# Redesigning an antibody against an archaeal MazG-like protein

The target is an NTP pyrophosphohydrolase MazG-like domain-containing protein from Archaea: MDLELKELQSKMKEMYFEKDSQRGIYATFTWLVEEVGELAEALLSNNLDSIQEELADVIAWTVSIANLEGIDIEEALKKKYKL

The starting antibody Fv, with heavy (HC) and light (LC) chains each numbered sequentially: VH: QVQLVQSGAEVKKPGSSVKVSCKASGGTSRKFIIGWVRQAPGQGLEWVGSVIMHRGRANYARKFQGRVTITADKSSNIAYMELTSLRFEDTAVYYCARDIDDPSVNRSGPDPTALEVWGQGTTVTVSS VL: QSALTQPPSASGSPGQSVTISCTGTYNDGENYIYASWYQQHAGKVPKLMIFETSRRASGVPDRFSGSKSGNTASLTVSGLQAEDEADYYCSSPSVVTQTSVFGGGTKLTVL

Predicted starting complex, target first:
């Protein structure tokens, strides 16, 4: 199954938006930073399975920030990078 | 198939401490939460605290703050709950339990969810 | 202080439906109940039945259902059977404090 960016963003909103809203934008961002730390640990240890898992988690938390701010990531990318 | 096996029953004197272990095995994710729940004889379930296994971060019910320490050894997948200054009313069965083994539900971290798999319980008896 | 209130008992005859309520809020100002429900038979470990208000745990029959209205979550057992006689606990986490709390429990009797 192909996973499109708008669909990904919609699914993350269904799963997490209520929790993320209650937690708040700055606490949600702090968890993204912790996940980036886990990616760094995976890279430093050359653990390919962990790198894959942490990359997915970093993207998922980033999407949560966009949902909290009401930002369409696909449109933001198109605008920024002229795609 | 996730399984949780707890350490055996303990009999303790008031004022002492107890440390209960919970070994997790199975599951599809190395990132999970272990919660601790107790049940005194004839009473309901009482949430004690939890630990995010891969982070070692613990949170505690206000009632137990200052007396409980929950820790994780992620290399062995063992969680520990230590309760100090034991009182007669701490007599209970202490359960560990694991959150749902599905990262799309729990996001492997701060999202507390339900406790899906339960250990067998550890009876702690405080008597003089 | 946070509390989840359940009726201490409920009853029904085989084949009927019974609903158990769970009402409350967290001390930190959360008005949201995002409940889980646990079944406990006498002398047994608790079993997860419902999570995130209305989602069934693996292997739980669809005659168990969950719902929410305002600060009240509900567990409904339809087609009541003798084996449904147990204690039922609701639980609600706080994403703000990373803590949880259980309701006082409801003893369900099948008449």
């Amino acid at each position: 199954m192909d996973l499109e960016l708008k669909e990904l963003q919609s699914k993350m909103k269904e799963m997490y938006f209520e929790k993320d809203s209650q937690r708040g934008i700055y606490a949600t961002f702090t968890w993204l930073v912790e996940e980036v730390g886990e990616l760094a640990e995976a890279l430093l240890s050359n653990n390919l399975d962990s790198i894959q898992e942490e990359l997915a988690d970093v993207i998922a938390w980033t999407v949560s920030i966009a949902n909290l701010e009401g930002i369409d990531i696909e449109e933001a990318l198109k605008k920024k990078y002229k795609l | 198939q996730v399984q949780l096996v707890q350490s055996g029953a303990e009999v303790k004197k008031p004022g002492s401490s107890v440390k209960v272990s919970c070994k997790a095995s199975g599951g599809t994710s190395r990132k999970f939460i272990i919660g601790w729940v107790r049940q005194a004889p004839g009473q309901g379930l009482e949430w004690v605290g939890s630990v995010i296994m891969h982070r070692g971060r613990a949170n505690y019910a206000r009632k137990f703050q200052g007396r409980v320490t929950i820790t994780a050894d992620k290399s062995s997948n063992i969680a520990y709950m230590e309760l100090t200054s034991l009182r007669f009313e701490d007599t209970a069965v202490y359960y560990c339990a694991r959150d749902i083994d599905d990262p799309s539900v729990n996001r492997s971290g701060p999202d507390p969810t339900a406790l899906e798999v339960w250990g067998q319980g550890t009876t702690v008896t405080v008597s003089s | 202080q946070s509390a989840l209130t359940q009726p201490p008992s409920a009853s029904g005859s085989p084949g009927q439906s019974v609903t158990i309520s769970c009402t409350g809020t967290y001390n930190d100002g959360e008005n949201y109940i995002y409940a889980s429900w646990y079944q406990q038979h006498a002398g047994k470990v608790p079993k997860l039945m419902i999570f995130e208000t209305s989602r069934r745990a693996s292997g739980v029959p669809d005659r168990f259902s969950g719902s929410k209205s305002g600060n009240t979550a509900s567990l409904t057992v339809s087609g009541l059977q003798a084996e449904d006689e147990a204690d039922y606990y609701c639980s609600s986490p706080s994403v703000v404090t990373q803590t949880s709390v259980f309701g006082g429990g409801t003893k369900l009797t099948v008449l």

All structures and binding changes here are computed predictions, not measurements.

## The heavy-chain loops

What does HC serine 29 to tyrosine do, at a position that only grazes target Glu53?

Result: Predicted binding stays about level. Tyrosine merely brushes target Glu53 and Asp57, so the starting design remains the running best.

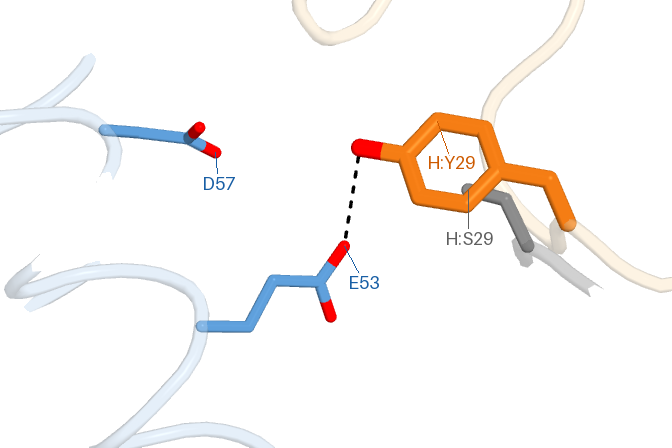
HC serine 29 to tyrosine near target Glu53 and Asp57, with the old side chain gray, the new one orange and target residues blue. Only one of the repeated predictions is pictured each time, with dashes for its possible hydrogen bonds; the text follows the consensus of the predictions, so the two can differ.

What about HC asparagine 106 to glutamine with HC proline 110 to lysine? Asn106 has no stable contact, while Pro110 rests on target Trp31 and Trp61.

Result: The pair is predicted to boost binding and becomes the running best. Lys110 still lies against Trp31 and adds salt bridges to target Glu34, Glu35 and Glu38. Gln106 stays unengaged, so charge pairing is the likely reason, though neither replacement is tried alone.

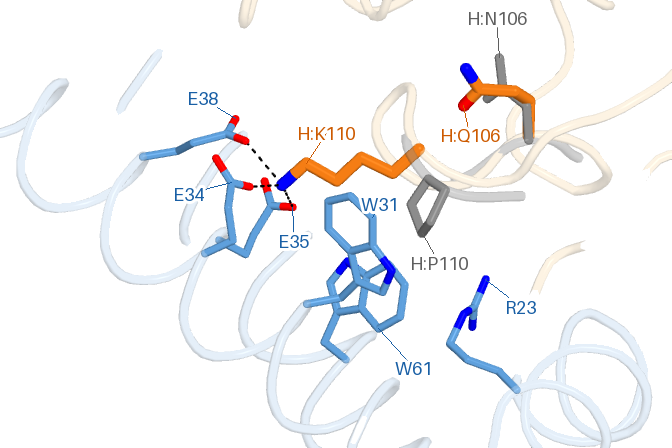
HC proline 110 to lysine and asparagine 106 to glutamine, with target Trp31, Glu34, Glu35 and Glu38.

## Contacts across both chains

How do HC lysine 31 to tryptophan, proline 103 to threonine and serine 108 to arginine fare with LC valine 95 to tyrosine? On the target, Lys31 pairs with Glu35, Glu38, Glu54 and Asp57, and Pro103 makes a backbone hydrogen bond with Tyr16. Ser108 hydrogen-bonds to Glu35 and Trp61, while Val95 nestles against Lys19, Gln22 and Arg23.

Result: This design is far less likely to bind, by the model, and is dropped. Arg108 reaches target Tyr16, Asp20 and Trp61, but the pose shifts and position 31 loses all its salt bridges, plausibly a major cost.

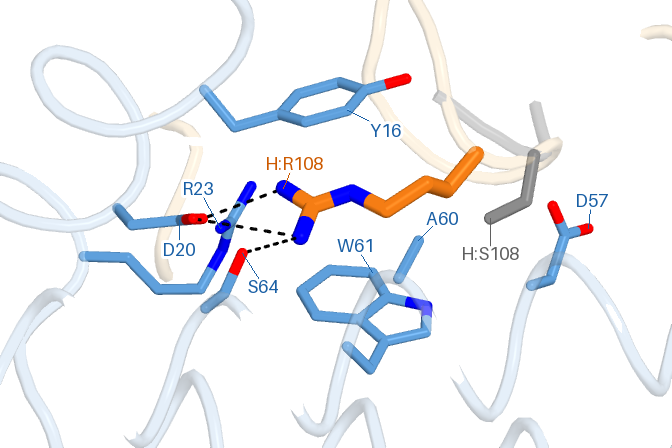
HC serine 108 to arginine, with target Tyr16, Asp20, Arg23 and Trp61.

Does HC serine 108 to lysine work with LC valine 95 to glutamate? These replace the same hydrogen-bonding serine and the valine against target Lys19, Gln22 and Arg23.

Result: The step is predicted to diminish binding sharply and is discarded. Glu95 trades its packing for a salt bridge to Arg23, and Lys108 only skims target Glu53. Either loss of fit could be responsible.

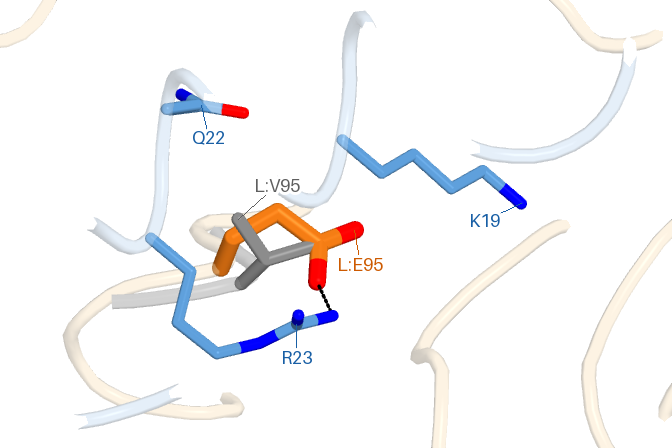
LC valine 95 to glutamate, with target Lys19, Gln22 and Arg23.

What follows from HC lysine 31 to glutamine and LC tyrosine 34 to glutamate? The lysine bridges the target's acidic cluster, and the tyrosine lies against target Glu18 and Lys19.

Result: Binding is much less likely, by the model, so neither stays. Glu34 of the LC pairs with Lys19, but Gln31 holds no lasting contact and the pose moves. A neutral amide probably cannot stand in for that positive charge.

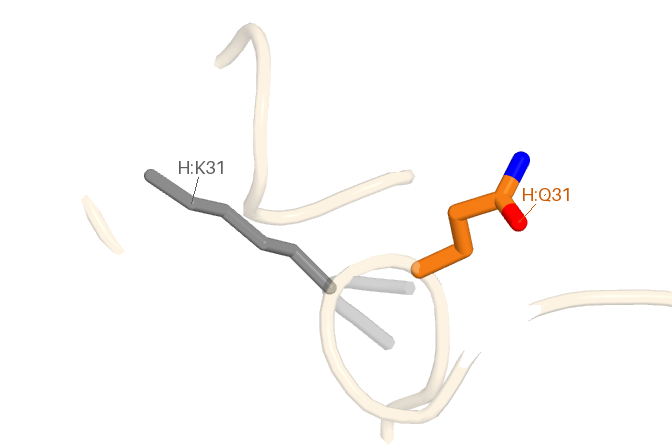
HC lysine 31 to glutamine, with the old binder laid onto the new pose and no target residue close enough to draw.

What if the HC takes lysine 31 to glycine, isoleucine 52 to threonine, arginine 107 to glutamate and serine 108 to glutamine? Lys31 and Ser108 make the polar contacts above, and Ile52 grazes target Trp31. Arg107 lies on target Tyr16 and Trp61 and bonds to Asp20 and Ser64, close to the like-charged Arg23.

Result: Predicted binding falls steeply, and the step is rejected. The model cannot place this antibody reliably, so contacts offer no explanation, though removing positive charge may hurt on so acidic a surface.

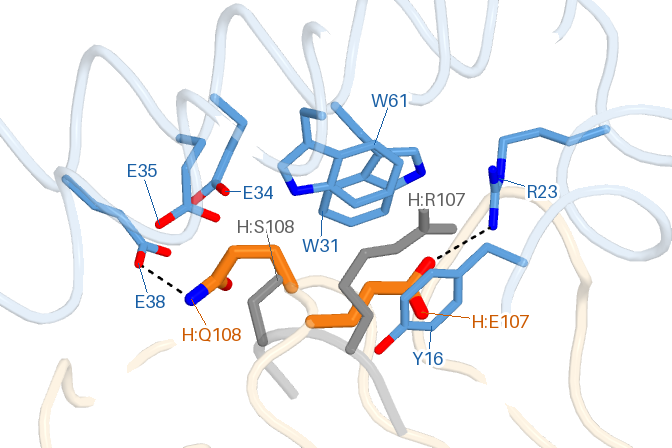
HC arginine 107 to glutamate and serine 108 to glutamine, with target Tyr16, Arg23, Glu35 and Trp61.

## The CDR3 loops

How about HC arginine 107 to glutamine and serine 108 to proline, plus LC valine 95 to glutamate and valine 96 to phenylalanine? Both HC residues touch target Trp61, and both valines touch target Gln22.

Result: The combination is predicted to diminish binding greatly and is set aside. Gln107 stays on target Tyr16 and Trp61, and Glu95 pairs with Arg23, but Pro108 and Phe96 disengage. Lost packing may explain the drop.

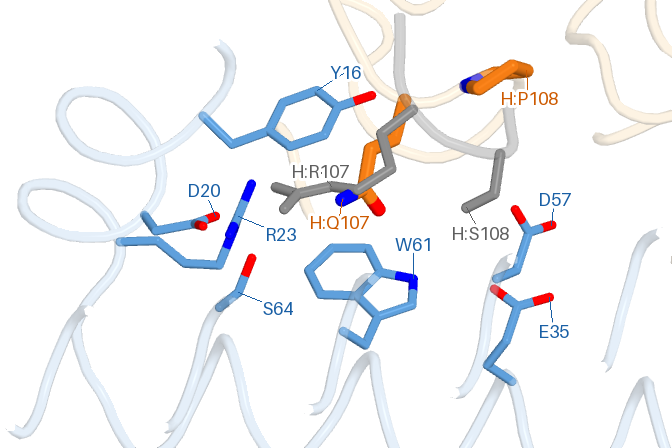
HC arginine 107 to glutamine and serine 108 to proline, with target Tyr16, Asp20, Asp57 and Trp61.

What does LC valine 95 to aspartate do alone, where valine meets target Lys19, Gln22 and Arg23?

Result: The antibody is less likely to bind, by the model, so valine stays. Aspartate finds no lasting partner despite the positive charges there. This spot seems to favor compact nonpolar packing over charge pairing.

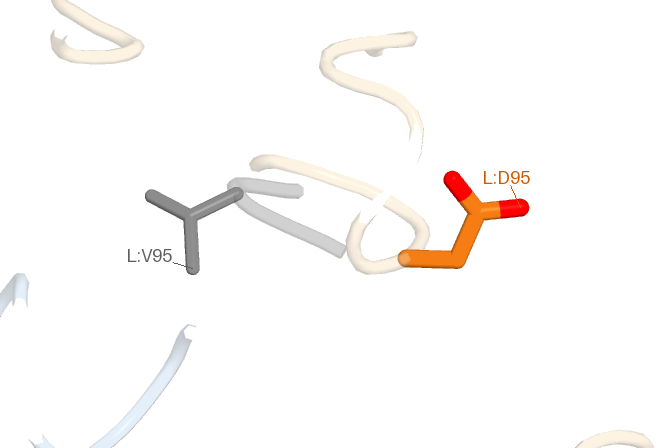
LC valine 95 to aspartate, with the old binder laid onto the new pose and no target residue close enough to draw.

And HC serine 108 to alanine? Serine hydrogen-bonds to target Glu35 and Trp61 and sits against Asp57.

Result: Alanine is predicted to boost binding and joins the running best. It keeps only the Asp57 contact. Perhaps the serine's hydrogen bonds did not repay the cost of stripping water from its hydroxyl.

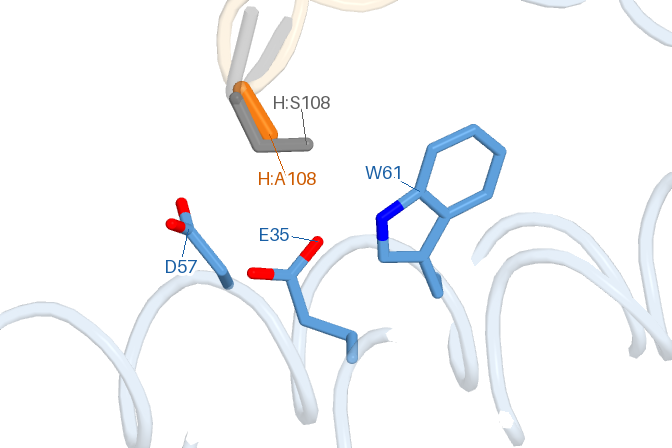
HC serine 108 to alanine, with target Glu35, Asp57 and Trp61.

## Charged side chains and their neighbors

What comes of HC arginine 55 to lysine with LC tyrosine 32 to isoleucine, tyrosine 34 to phenylalanine and glutamate 52 to leucine? Arg55 pairs with target Glu34, Glu38 and Glu41. In the LC, Tyr32 brushes target Gln22, Tyr34 rests on Glu18 and Lys19, and Glu52 pairs with Lys19.

Result: The model makes binding far less likely, and nothing carries forward. Lys55 retains only its Glu34 bridge, Phe34 keeps its packing, Ile32 detaches and Leu52 cannot pair with Lys19. The lost salt bridges may contribute, but no replacement is isolated.

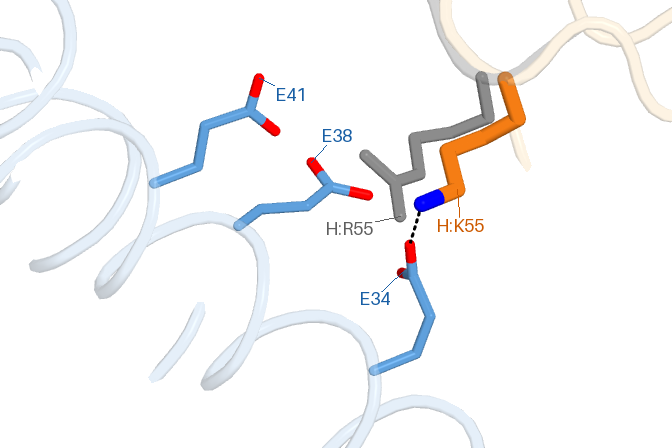
HC arginine 55 to lysine, with target Glu34, Glu38 and Glu41.

What happens with HC arginine 30 to serine, where arginine pairs with target Glu53 and Glu54?

Result: The replacement is predicted to diminish binding, so arginine remains. Short, neutral serine only grazes Glu53, suggesting that those salt bridges matter.

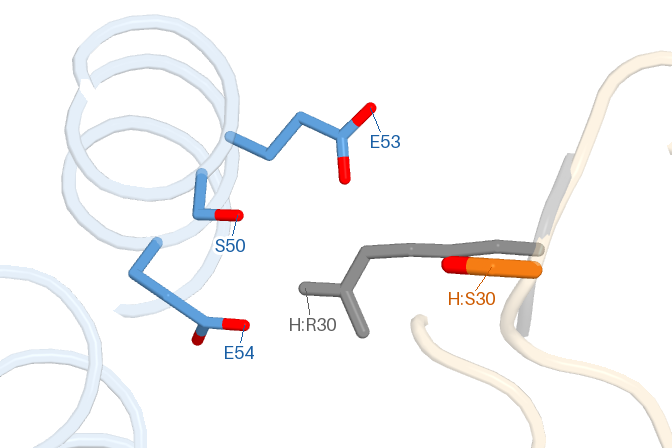
HC arginine 30 to serine, with target Ser50, Glu53 and Glu54.

And HC arginine 107 to leucine? This arginine lies on target Tyr16 and Trp61, bonds to Asp20 and Ser64, and sits near Arg23.

Result: Predicted binding hardly moves, and the running best stands. Leucine keeps both aromatic contacts, while HC Ala108 and Lys110 also settle against Trp61. That packing, with less repulsion from Arg23, may offset the lost polar bonds.

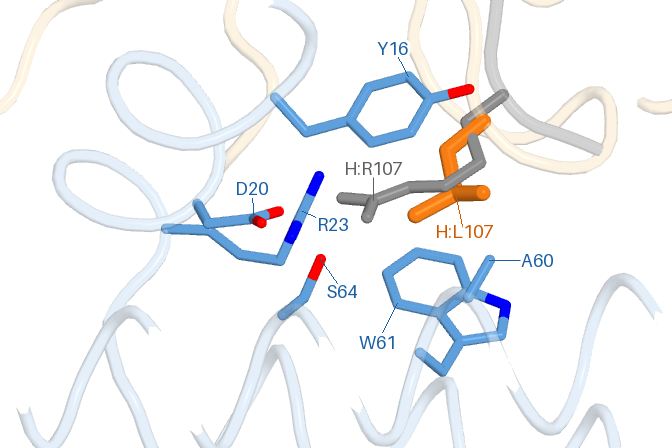
HC arginine 107 to leucine, with target Tyr16, Asp20, Arg23 and Trp61.

What if HC arginine 107 to leucine comes with HC arginine 55 to leucine, HC arginine 57 to lysine and LC glycine 29 to valine? Arg107 lies on the target's aromatic rings, Arg55 pairs with its glutamates, Arg57 skims its Trp31, and Gly29 has no stable contact.

Result: This design is more likely to bind, by the model, and becomes the running best. Leu55 and Lys57 press against target Trp31, with Leu55 also touching Glu34. Leu107 covers target Tyr16, Ala60 and Trp61, while Val29 stays clear. Since Leu107 alone changed little, better coverage of Trp31 is a plausible contributor.

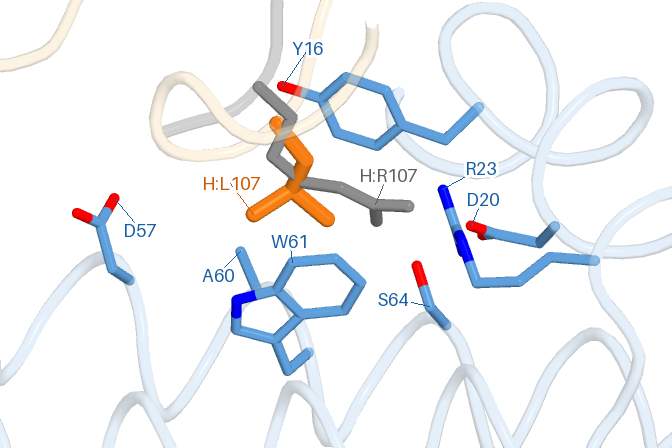
HC arginine 107 to leucine, with target Tyr16, Ala60 and Trp61.

## Around target Gln22 and the acidic patch

Does it matter if HC aspartate 99 to glutamate accompanies LC asparagine 31 to arginine? Asp99 has no stable contact, and Asn31 makes a backbone hydrogen bond with target Gln22.

Result: The prediction is essentially unchanged, and neither is kept. Glu99 remains unengaged and Arg31 only brushes Gln22, so that bond appears dispensable.

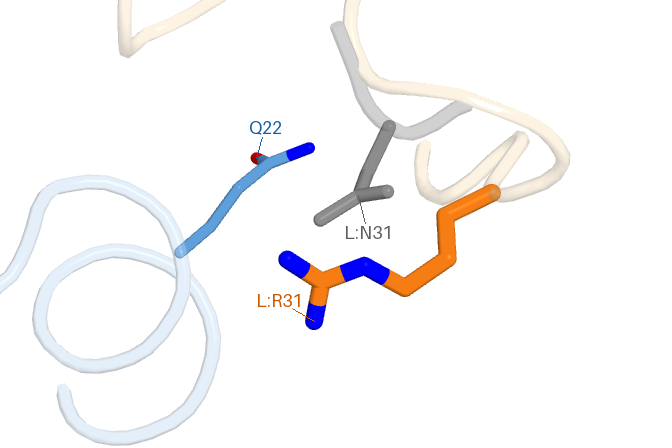
LC asparagine 31 to arginine, with target Gln22.

How do HC lysine 110 to tryptophan and threonine 113 to glutamine fare with LC valine 95 to tyrosine and valine 96 to proline? Lys110 spans the target's two tryptophans and three glutamates, Thr113 hydrogen-bonds to target Lys19, and both valines touch Gln22.

Result: The step is predicted to diminish binding heavily and is dropped. Trp110 keeps the aromatic contacts but forms no salt bridges. Gln113 detaches, Tyr95 touches only Lys19, and Pro96 stays on Gln22. Lost charge pairing and poorer packing may both count.

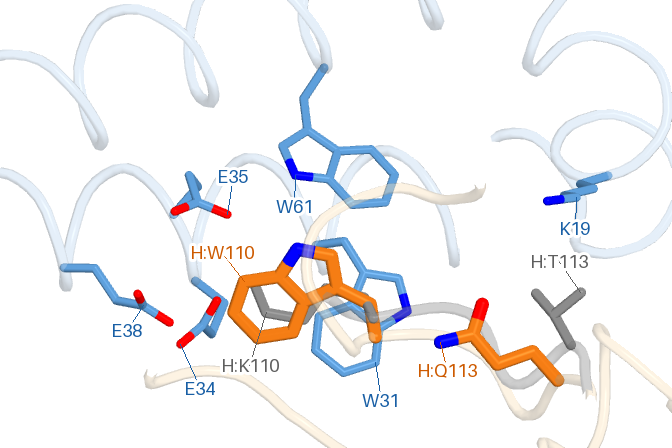
HC lysine 110 to tryptophan and threonine 113 to glutamine, with target Lys19, Trp31, Glu34, Glu35, Glu38 and Trp61.

What about LC asparagine 31 to arginine with LC alanine 35 to valine? Asn31 bonds to target Gln22, while Ala35 has no lasting contact.

Result: Binding is about as likely as before, by the model, so the running best holds. Arg31 skims Gln22 and Val35 stays off the target, adding little to the interface.

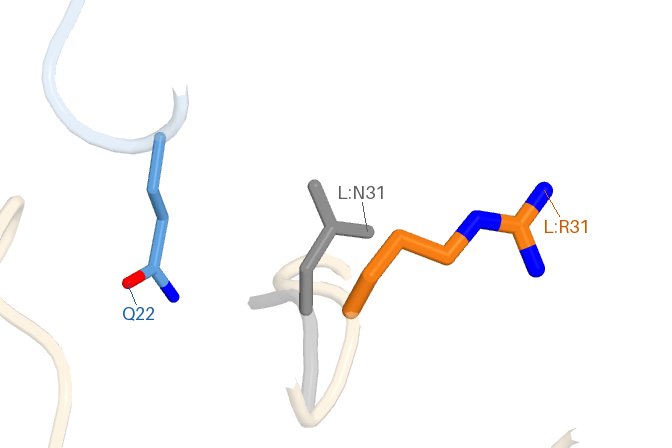
LC asparagine 31 to arginine, beside target Gln22.

What do HC arginine 30 to histidine and leucine 55 to serine do? Arg30 pairs with target Glu53 and Glu54, and Leu55 rests on target Trp31 and Glu34.

Result: Predicted binding drops a long way, and both are rejected. His30 only grazes Glu53, and Ser55 only grazes Glu34. Mostly neutral histidine and small serine probably give up charge pairing and packing together.

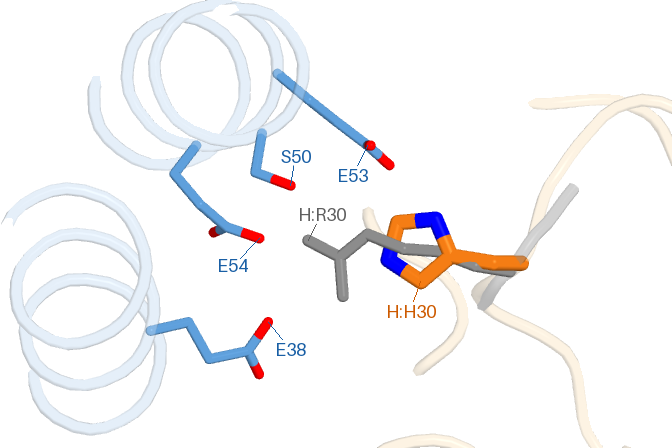
HC arginine 30 to histidine, with target Glu53 and Glu54.

What does LC asparagine 31 to arginine do alone, at the backbone hydrogen bond with target Gln22?

Result: The model sees little difference, and asparagine stays. Arginine preserves the bond here, consistent with a position where the side chain matters little.

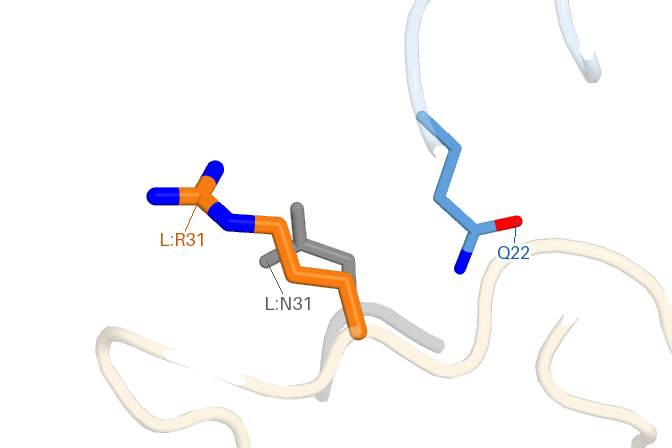
LC asparagine 31 to arginine, next to target Gln22.

## What this target wants

The best design overall is: VH: QVQLVQSGAEVKKPGSSVKVSCKASGGTSRKFIIGWVRQAPGQGLEWVGSVIMHLGKANYARKFQGRVTITADKSSNIAYMELTSLRFEDTAVYYCARDIDDPSVQLAGKDPTALEVWGQGTTVTVSS VL: QSALTQPPSASGSPGQSVTISCTGTYNDVENYIYASWYQQHAGKVPKLMIFETSRRASGVPDRFSGSKSGNTASLTVSGLQAEDEADYYCSSPSVVTQTSVFGGGTKLTVL

It carries HC Leu55, Lys57, Gln106, Leu107, Ala108 and Lys110, plus LC Val29. Its interface is modelled with confidence, and it is far more likely to bind than the starting antibody, by the model.

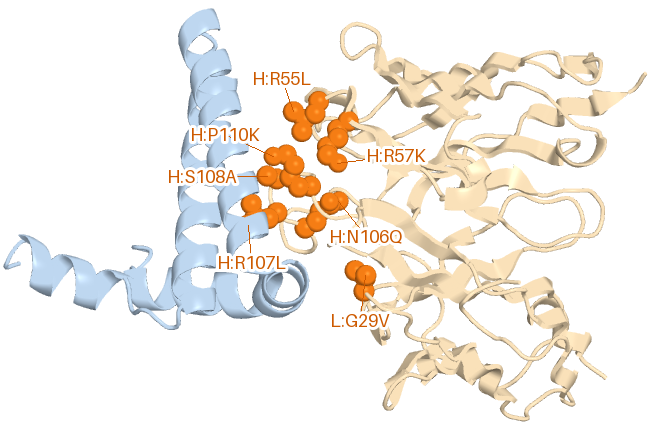
The final complex, with the target pale blue, the binder pale orange and side chains that differ from the start as orange spheres.

The predictions favor long, positive side chains at HC 30, 31 and 110, facing target Glu34, Glu35, Glu38, Glu53, Glu54 and Asp57. Arg30 is supported by a single replacement, and the two lysines by combined ones.

The target's aromatic residues suit nonpolar packing: HC Leu55 on Trp31, and a small HC Ala108 beside Trp61. At HC 107, leucine serves about as well as arginine against Tyr16 and Trp61. Around target Lys19, Gln22 and Arg23, the model favors a compact LC Val95, with LC Tyr34 and Glu52 retained against Lys19.

Avoid neutralizing the positive trio, putting an acid at LC 95, or placing larger side chains at HC 108, although that last caution rests only on combined replacements.